# Nanobody variants against a bacterial DUF5615 domain-containing protein

Target, a bacterial DUF5615 domain-containing protein: MKPRFLLDENVSLNVQTQLKRLGNEIVVLAVGDPDAPSKGTQDPEILLWLEANDFILVTENRRTMPDHLTRHYEEGHFVPGILWIRPRTSLGRIVETLFQLWLSSEHEQFLHRNEFIP

Starting nanobody (VHH), numbered sequentially along the chain: QVQLQESGGGLVQPGGSLRLSCAASGFTFSKAFMSWVRQAPGEGREWVSSIMPINNRTFYAKSVKGRFTIARDNVKNTLYLLMDSLKSDDTAVYYCAKITLGVFGAEYSWGQGTQVTVSS

Backbone model:
Amino acid sequence: MKPRFLLDENVSLNVQTQLKRLGNEIVVLAVGDPDAPSKGTQDPEILLWLEANDFILVTENRRTMPDHLTRHYEEGHFVPGILWIRPRTSLGRIVETLFQLWLSSEHEQFLHRNEFIP
Amino acid sequence: QVQLQESGGGLVQPGGSLRLSCAASGFTFSKAFMSWVRQAPGEGREWVSSIMPINNRTFYAKSVKGRFTIARDNVKNTLYLLMDSLKSDDTAVYYCAKITLGVFGAEYSWGQGTQVTVSS
Repeated sequence: MKPRFLLDENVSLNVQTQLKRLGNEIVVLAVGDPDAPSKGTQDPEILLWLEANDFILVTENRRTMPDHLTRHYEEGHFVPGILWIRPRTSLGRIVETLFQLWLSSEHEQFLHRNEFIP
Repeated sequence: QVQLQESGGGLVQPGGSLRLSCAASGFTFSKAFMSWVRQAPGEGREWVSSIMPINNRTFYAKSVKGRFTIARDNVKNTLYLLMDSLKSDDTAVYYCAKITLGVFGAEYSWGQGTQVTVSS
């Protein structure tokens, strides 16, 4: 299946809007959307949600999420993937990178491949 | 000291089947994230399939989905790859891997590999 993205609550909603313009079939949710975690959901709960719902996280949160992710793995859990947004990456580069990944990849290819983007 | 030993490779005709085995020791197998990865001549390593320790959830590359089955036997500490409907494109050395998950990527502990050759 094609990649399914969850945008962390600090990622601009313009990323979601621009991706949907490029392909209306692209599955991209943002924290706070219907069927997505509510705003303010804690990192450990986000990670469990990703696992249960098969979503790849797109996030700028490199300060608190790493420690929670380590504990998540120590408990024998996994995530379908995490895309770490590098500092000072423009909205346009984020959108372009996500779209190219969506075009070129299957969802399962992100397993164990937590990567920096762009 | 992680030890992984693959076996069960060989020469097979297109459309044939093989079962690969990977005997594991030196770690708690039942709690490990395990994968099969393959390398065709002159190419880089290609992820094939993974199996999780919790709920035994399985994942497959698009190129093998519906043809290959990953399985684990926690009593025998053995990982399996059941390969059906083999194609010439499946010719490769197949590696068993233990995955140590990391925040910014994963680390792999590899076996020595077993050769699978699908002759035309």

All structures and binding outcomes here were computed, and none was measured.

## CDR3 and CDR2 side chains

Round 1 made the swap p.Val103Thr in the binder's CDR3. With it, the binder was predicted to hold the target far more loosely than the template, meaning the best design so far. Val103 had rested against target Pro66, Leu69 and Trp84, with its backbone hydrogen-bonded to Trp84 and Asn114, whereas the variant could not be placed reliably. Threonine has nearly the shape of valine, so the likely cost was a hydroxyl in a nonpolar site.

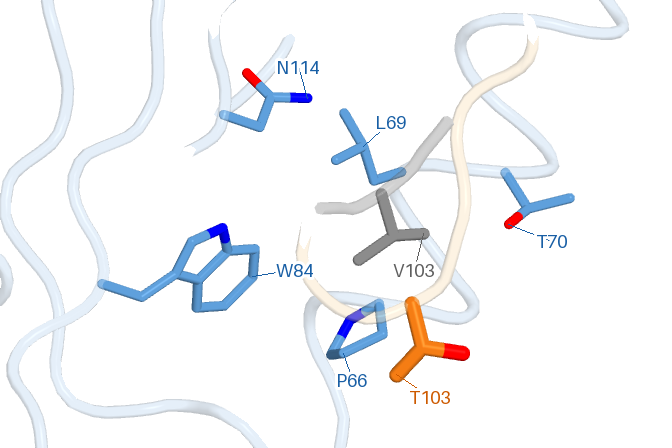
The p.Val103Thr swap, with the old side chain in gray, the new one in orange, and target Pro66, Leu69, Thr70, Trp84 and Asn114 in blue. Throughout, dashed lines are the polar contacts of just the one model drawn; the discussion ignores those that don't recur across predictions.

In round 2, the CDR2 substitution p.Met52Arg greatly reduced predicted affinity. Met52 had lain against target Phe78, and with arginine no dependable binding geometry emerged. A charged group was probably a poor replacement for a flexible, greasy side chain beside that ring.

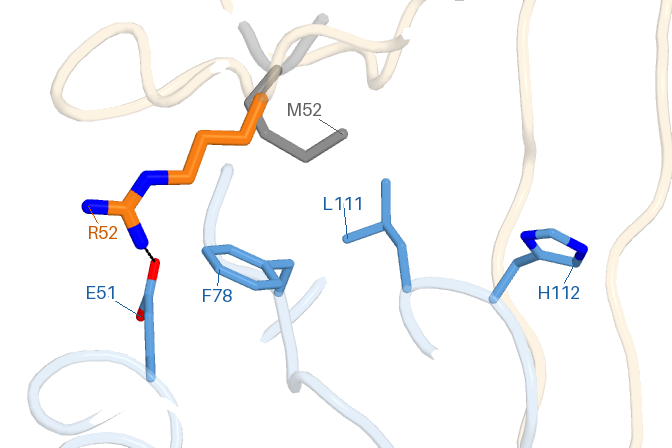
The p.Met52Arg swap near target Glu51, Phe78, Leu111 and His112.

Round 3 tried p.Val103Tyr, for which much weaker binding was computed. Valine's fit against target Pro66, Leu69 and Trp84 gave way to an uncertain arrangement of the complex. The phenol ring may have been too large for the site.

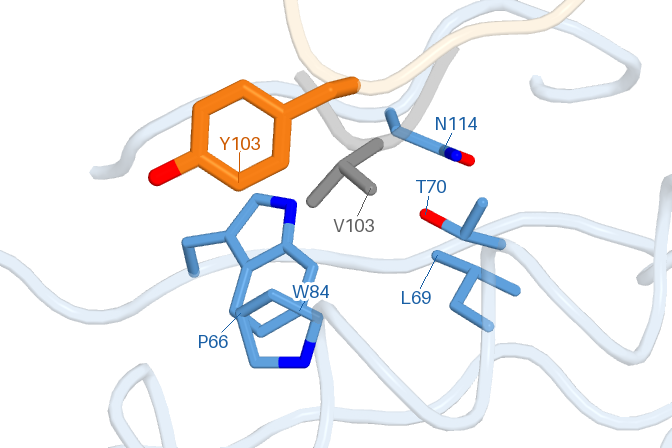
The p.Val103Tyr variant laid onto the template's pose, with target Pro66, Leu69, Trp84 and Asn114.

The round 4 mutant, p.Arg57Tyr in CDR2, was expected to bind far less avidly than the template. On the target, Arg57 had hydrogen-bonded to the Glu51 backbone, formed a salt bridge with Asp54 and leaned on Phe78. The mutant had no trustworthy placement. Tyrosine can cover an aromatic ring, but it lacks arginine's charge and multiple hydrogen-bond donors, which may explain the loss.

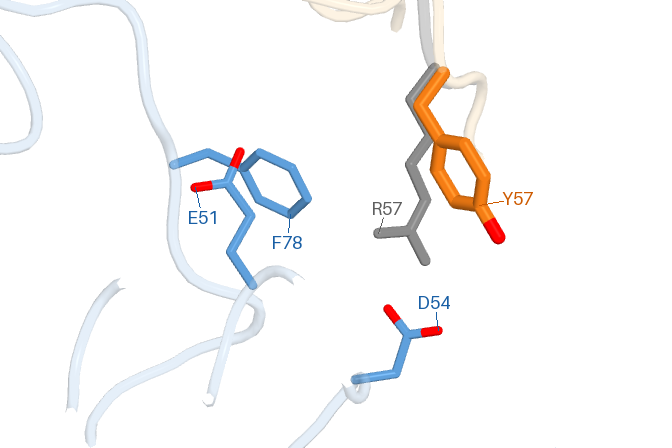
The p.Arg57Tyr variant laid onto the template's pose, with target Glu51, Asp54 and Phe78.

With p.Ile54Val in place in round 5, the binder was predicted to bind about as before. Both side chains met target Gly76, suggesting that isoleucine's extra carbon added little at this CDR2 position. The template kept Ile54.

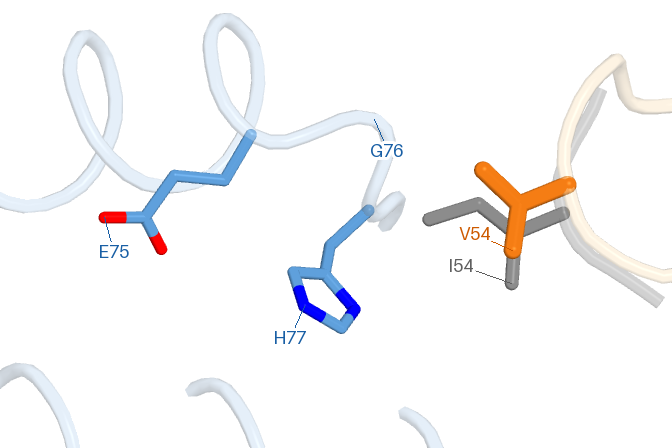
The p.Ile54Val swap beside target Glu75, Gly76 and His77.

In round 6, p.Arg57Asn sharply lowered modelled affinity. Where arginine had engaged target Glu51, Asp54 and Phe78, asparagine left the binder's position unresolved. Polarity alone seemed insufficient, and together with the tyrosine result this pointed to a need for reach, positive charge or both.

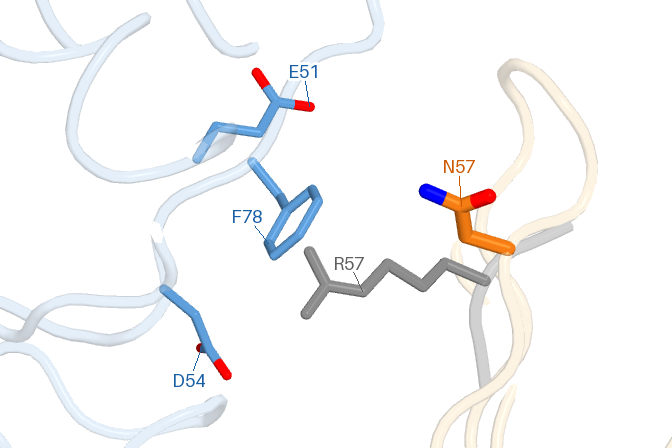
The p.Arg57Asn swap near target Glu51, Asp54 and Phe78.

Round 7 combined p.Phe59Leu in CDR2 with p.Ala106Tyr and p.Tyr108Arg in CDR3, and computed binding was far weaker. In the template, Phe59 had covered target Phe78 and Leu111, Ala106 had sat against target His112, and Tyr108 had only grazed that histidine. The variant gave no reliable complex. Lost aromatic surface, added bulk or the new charge could each have been responsible, and the round did not separate them.

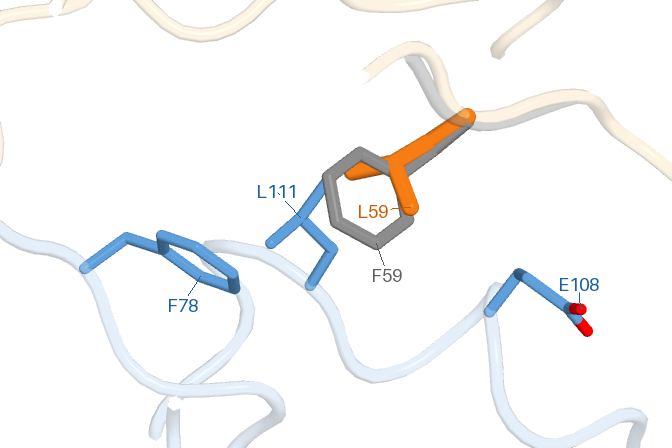
The p.Phe59Leu swap, with the variant laid onto the template's pose near target Phe78, Glu108 and Leu111.

## The CDR3 loop from residue 101 to 104

The round 8 mutant, p.Leu101His, was expected to bind more avidly than the template, which was still the starting design. Histidine kept leucine's contacts with target Tyr73 and His112. Nearby, binder Gly105 gained a backbone-to-backbone hydrogen bond with target Asn114, while binder Val103 lost its bond to Asn114 and its contact with Leu69. A flat, polar ring may have suited the neighboring tyrosine and histidine better, although these mixed changes did not establish a cause. His101 was carried forward.

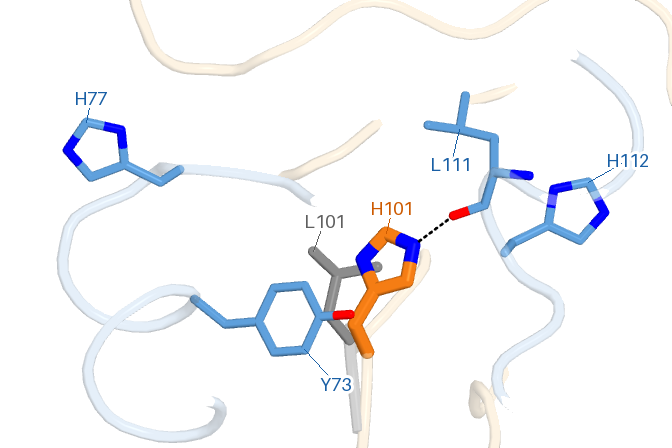
The p.Leu101His swap among target Tyr73, His77, Leu111 and His112.

Once p.Val103Pro was introduced in round 9, the binder was predicted to grip the target far more tightly. Valine had contacted target Pro66 and Trp84, with a backbone hydrogen bond to Trp84. Proline nestled against Pro66 and Leu69, and its backbone bonded to both Trp84 and Asn114. Binder Phe104 also reached Pro66, while the bond from binder Gly105 to Asn114 disappeared. Proline is compact and nonpolar like valine, and its ring restricts the backbone, so it plausibly held the loop in a shape suited to this site. Pro103 joined the template.

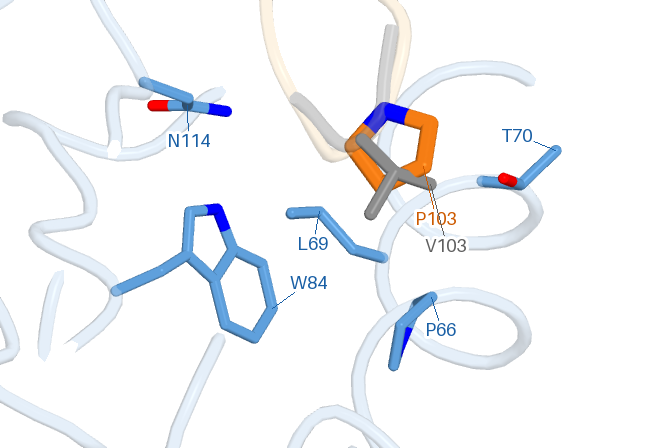
The p.Val103Pro swap with target Pro66, Leu69, Trp84 and Asn114.

In round 10, p.Gly102Lys was roughly neutral for predicted affinity. Glycine had only brushed target Tyr73 and Asn114. Lys102 hydrogen-bonded to Asn114 through its backbone, and binder Gly105 regained its own bond there. In exchange, binder Pro53 and Ile54 lost contact with target Gly76 and His77, respectively, and binder Lys62 lost a salt bridge to target Glu106. The gains and losses may have cancelled, and the template stayed unchanged.

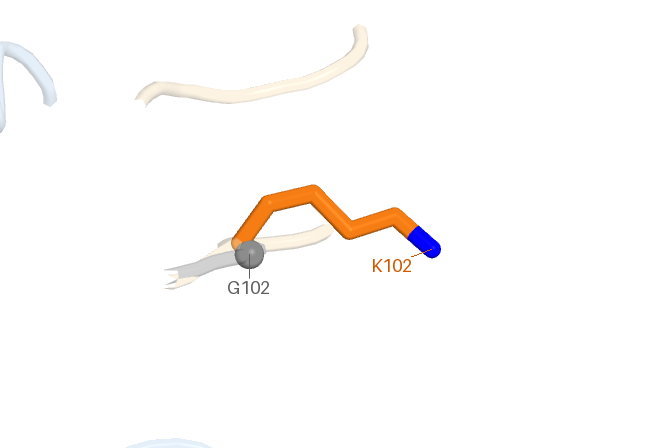
The p.Gly102Lys swap, with no target residue close enough to be drawn.

Round 11 tested p.Phe104Tyr, and the computation gave weaker binding. Tyrosine met the same target residues as phenylalanine, namely Pro66, Trp84 and Phe116. Farther away, binder Phe33 parted from target Gly76 and binder Ile54 from target His77. The local contacts did not explain the drop, though a hydroxyl may be costly to bury against so nonpolar a patch. Phe104 was retained.

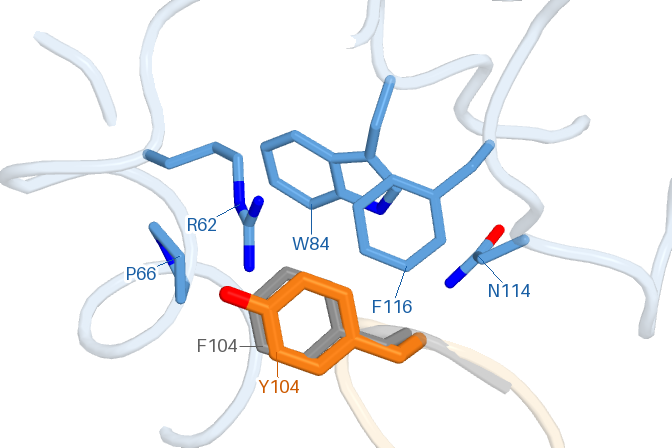
The p.Phe104Tyr swap near target Arg62, Pro66, Trp84, Asn114 and Phe116.

The round 12 mutant, p.Gly102Ile, was expected to bind less avidly than the template. Glycine's faint contacts with target Tyr73 and Asn114 gave way to no lasting contact at all. Hydrogen bonds from binder Ser50 to target His112 and from the binder's Pro103 backbone to target Asn114 were also lost. Since lysine had been tolerated here, branching close to the backbone seemed a likelier problem than size.

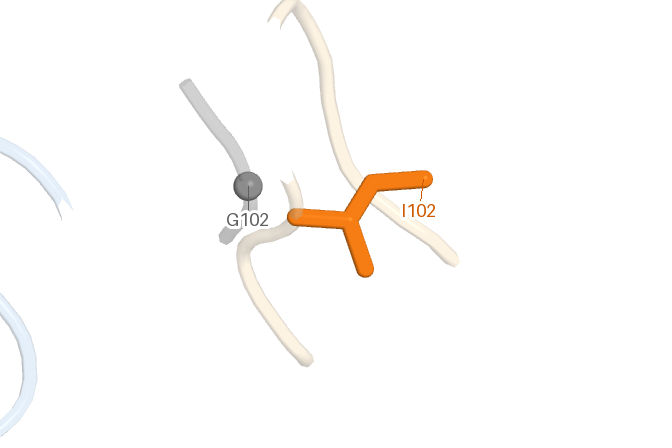
The p.Gly102Ile swap, with no target residue near enough to appear.

With p.Pro103Trp in round 13, the modelled binder held the target much more loosely. Proline had fitted against target Pro66 and Leu69 and supported backbone bonds to Trp84 and Asn114, but the tryptophan variant found no convincing orientation. As with tyrosine, a large ring probably overfilled the site, and proline's restraint on the loop was gone as well.

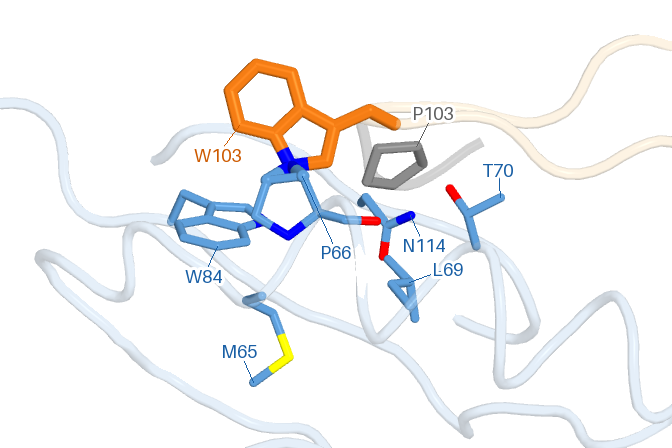
The p.Pro103Trp swap among target Met65, Pro66, Leu69, Trp84 and Asn114.

## The CDRs around target Phe78 and His112

Round 14 brought together p.Phe33Ala and p.Ser35Gly in CDR1 with p.Gly102Lys in CDR3, and the set enhanced predicted affinity. Phe33 had lain across target Gly76, His77 and Phe78, and Ser35 had skimmed target His112, whereas neither smaller replacement kept a steady contact. The backbones of binder Lys102 and Gly105 now bonded to target Asn114, binder Met52 reached target Leu111, and binder Ala106 settled against His112. Trimming CDR1 may have let the neighboring loops seat more closely. Lys102 alone had been neutral, so the gain seemed to need one or both CDR1 swaps, possibly in concert with it. All three entered the template.

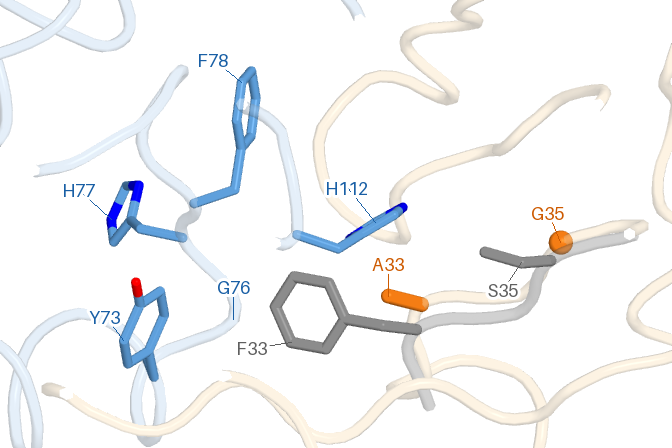
The p.Phe33Ala and p.Ser35Gly swaps with target Tyr73, Gly76, His77, Phe78 and His112.

Round 15 made p.Ser50Arg in CDR2, for which far weaker binding was computed. Serine's hydrogen bond to target His112 became a simple packing contact. Binder Trp47, Met52 and Lys62 also came away from target Glu108, Leu111 and Glu106, respectively. The long side chain probably wedged open a region where serine had fitted closely.

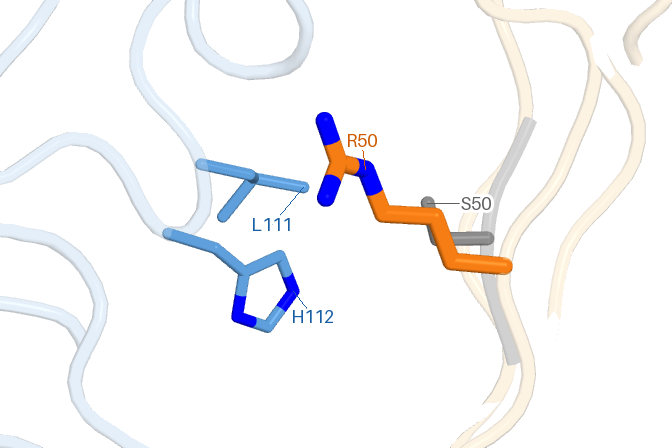
The p.Ser50Arg swap beside target Leu111 and His112.

The round 16 mutant carried p.Arg57His, p.His101Tyr and p.Gly105Leu, and was expected to bind far less avidly than the template. His57 stayed on target Phe78 but lacked arginine's hydrogen bond to the Glu51 backbone. Leu105 only grazed target Asn114, where glycine had made a backbone bond. Tyr101 preserved the contacts with target Tyr73 and His112, including a hydrogen bond to the latter, and added Leu111. Binder Trp47 and Tyr108 gained hydrogen bonds to His112 too. The losses at 57 and 105 may have outweighed these additions, but no single swap could be blamed.

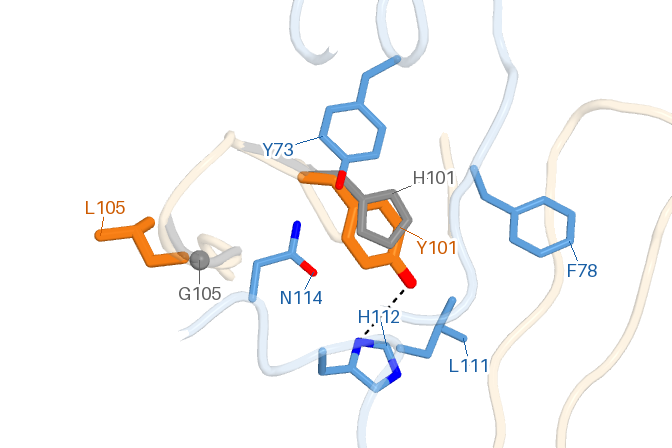
The p.His101Tyr and p.Gly105Leu swaps with target Tyr73, Phe78, Leu111, His112 and Asn114.

Once p.Ser50Phe, p.Ile54Met and p.Phe104Asn were made in round 17, the binder was predicted to bind far more loosely. Phe50 pressed against target His112 without serine's hydrogen bond, while Met54 kept isoleucine's contacts with target Gly76 and His77. Phe104 had covered target Pro66, Trp84 and Phe116, but asparagine made only glancing contact with Trp84, Asn114 and Phe116. Binder Ile99 also left His112, and binder Pro103 lost its backbone bond to Asn114. Bulk at 50 and the missing ring at 104 were both plausible causes, though neither was isolated.

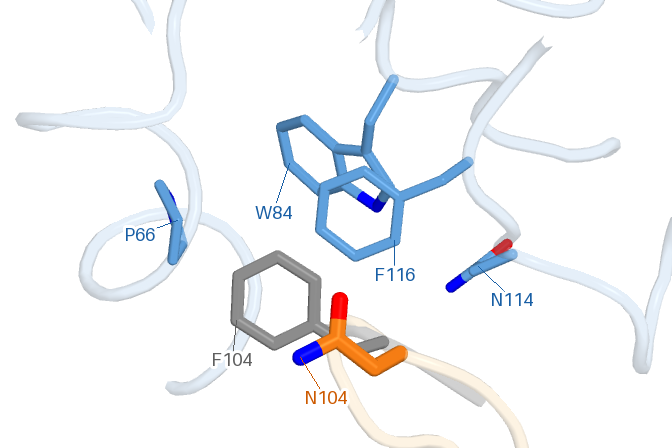
The p.Phe104Asn swap near target Pro66, Trp84, Asn114 and Phe116.

In round 18, p.His101Arg left predicted affinity about unchanged. Arginine stayed against target Tyr73 and traded histidine's packing and hydrogen bond with His112 for bonds to the backbones of target Tyr73 and His77. Binder Met52 and Ala106 lost contact with target Leu111 and His112, respectively. The new polar bonds apparently made up for the losses, and the template kept His101.

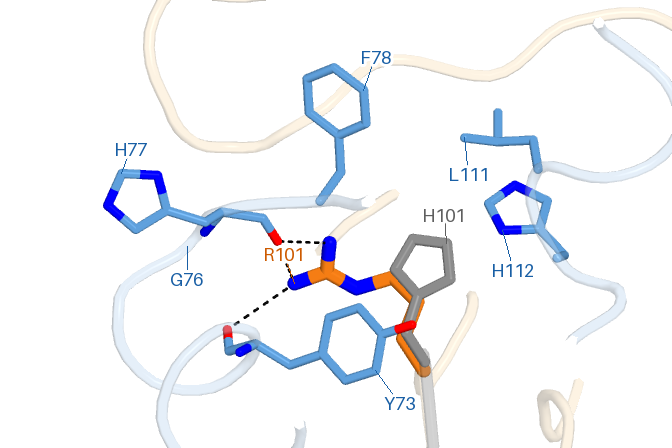
The p.His101Arg swap among target Tyr73, Gly76, His77, Phe78, Leu111 and His112.

Round 19 tried p.Ser50Tyr, and computed binding was much weaker. Tyrosine lay against target His112 without reproducing serine's hydrogen bond, and binder Lys62 lost contact with target Glu106. As with arginine and phenylalanine here, the side chain seemed too large, and its hydroxyl was presumably carried too far out to replace serine's.

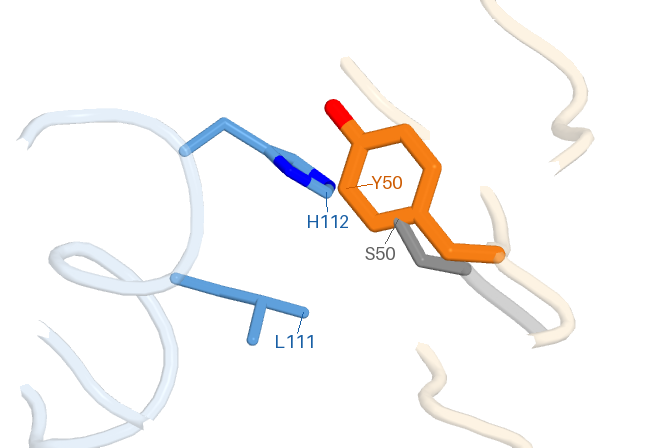
The p.Ser50Tyr swap beside target Leu111 and His112.

## The interface as a whole

The best design of the series was the round 14 template, which was predicted to bind far better than the start. It carried p.Phe33Ala, p.Ser35Gly, p.Leu101His, p.Gly102Lys and p.Val103Pro, and its interface was modelled with confidence.

Final sequence: QVQLQESGGGLVQPGGSLRLSCAASGFTFSKAAMGWVRQAPGEGREWVSSIMPINNRTFYAKSVKGRFTIARDNVKNTLYLLMDSLKSDDTAVYYCAKITHKPFGAEYSWGQGTQVTVSS

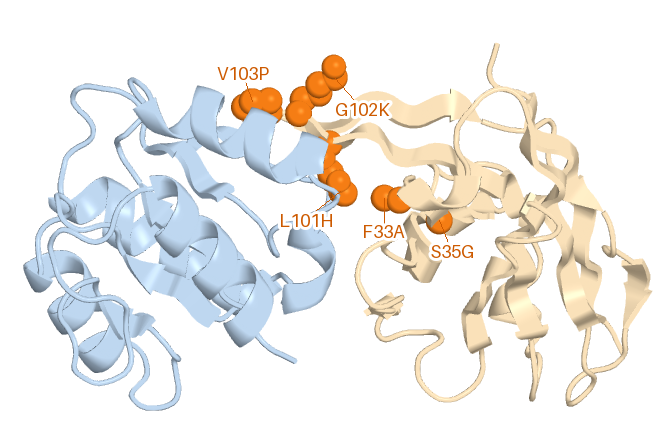
The whole final complex, with the target in pale blue, the binder in pale orange and the side chains that differ from the start as orange spheres.

In CDR3, the predictions favored a compact, nonpolar residue at 103, with proline the best tried, followed by phenylalanine at 104 against target Pro66, Trp84 and Phe116. In the best design, the backbones of binder residues 102, 103 and 105 all bonded to target Asn114. At 101, histidine was preferred to leucine and arginine did about as well as histidine, suggesting a side chain that can both lie against target Tyr73 and form hydrogen bonds.

In CDR2, they favored a small hydrogen-bonding serine at 50 facing target His112, methionine at 52 against target Phe78 and Leu111, and arginine at 57 reaching the target's Glu51 backbone. Binder Phe59 shared the nonpolar patch with Met52, and framework Trp47 and Lys62 met target Glu108 and Glu106. Position 54 accepted isoleucine or valine, and small residues at 33 and 35 were favored as a set with Lys102.

The predictions argued against bulk at 50, arginine at 52, tyrosine or asparagine at 57, isoleucine at 102, threonine or large aromatic rings at 103, and an added hydroxyl at 104.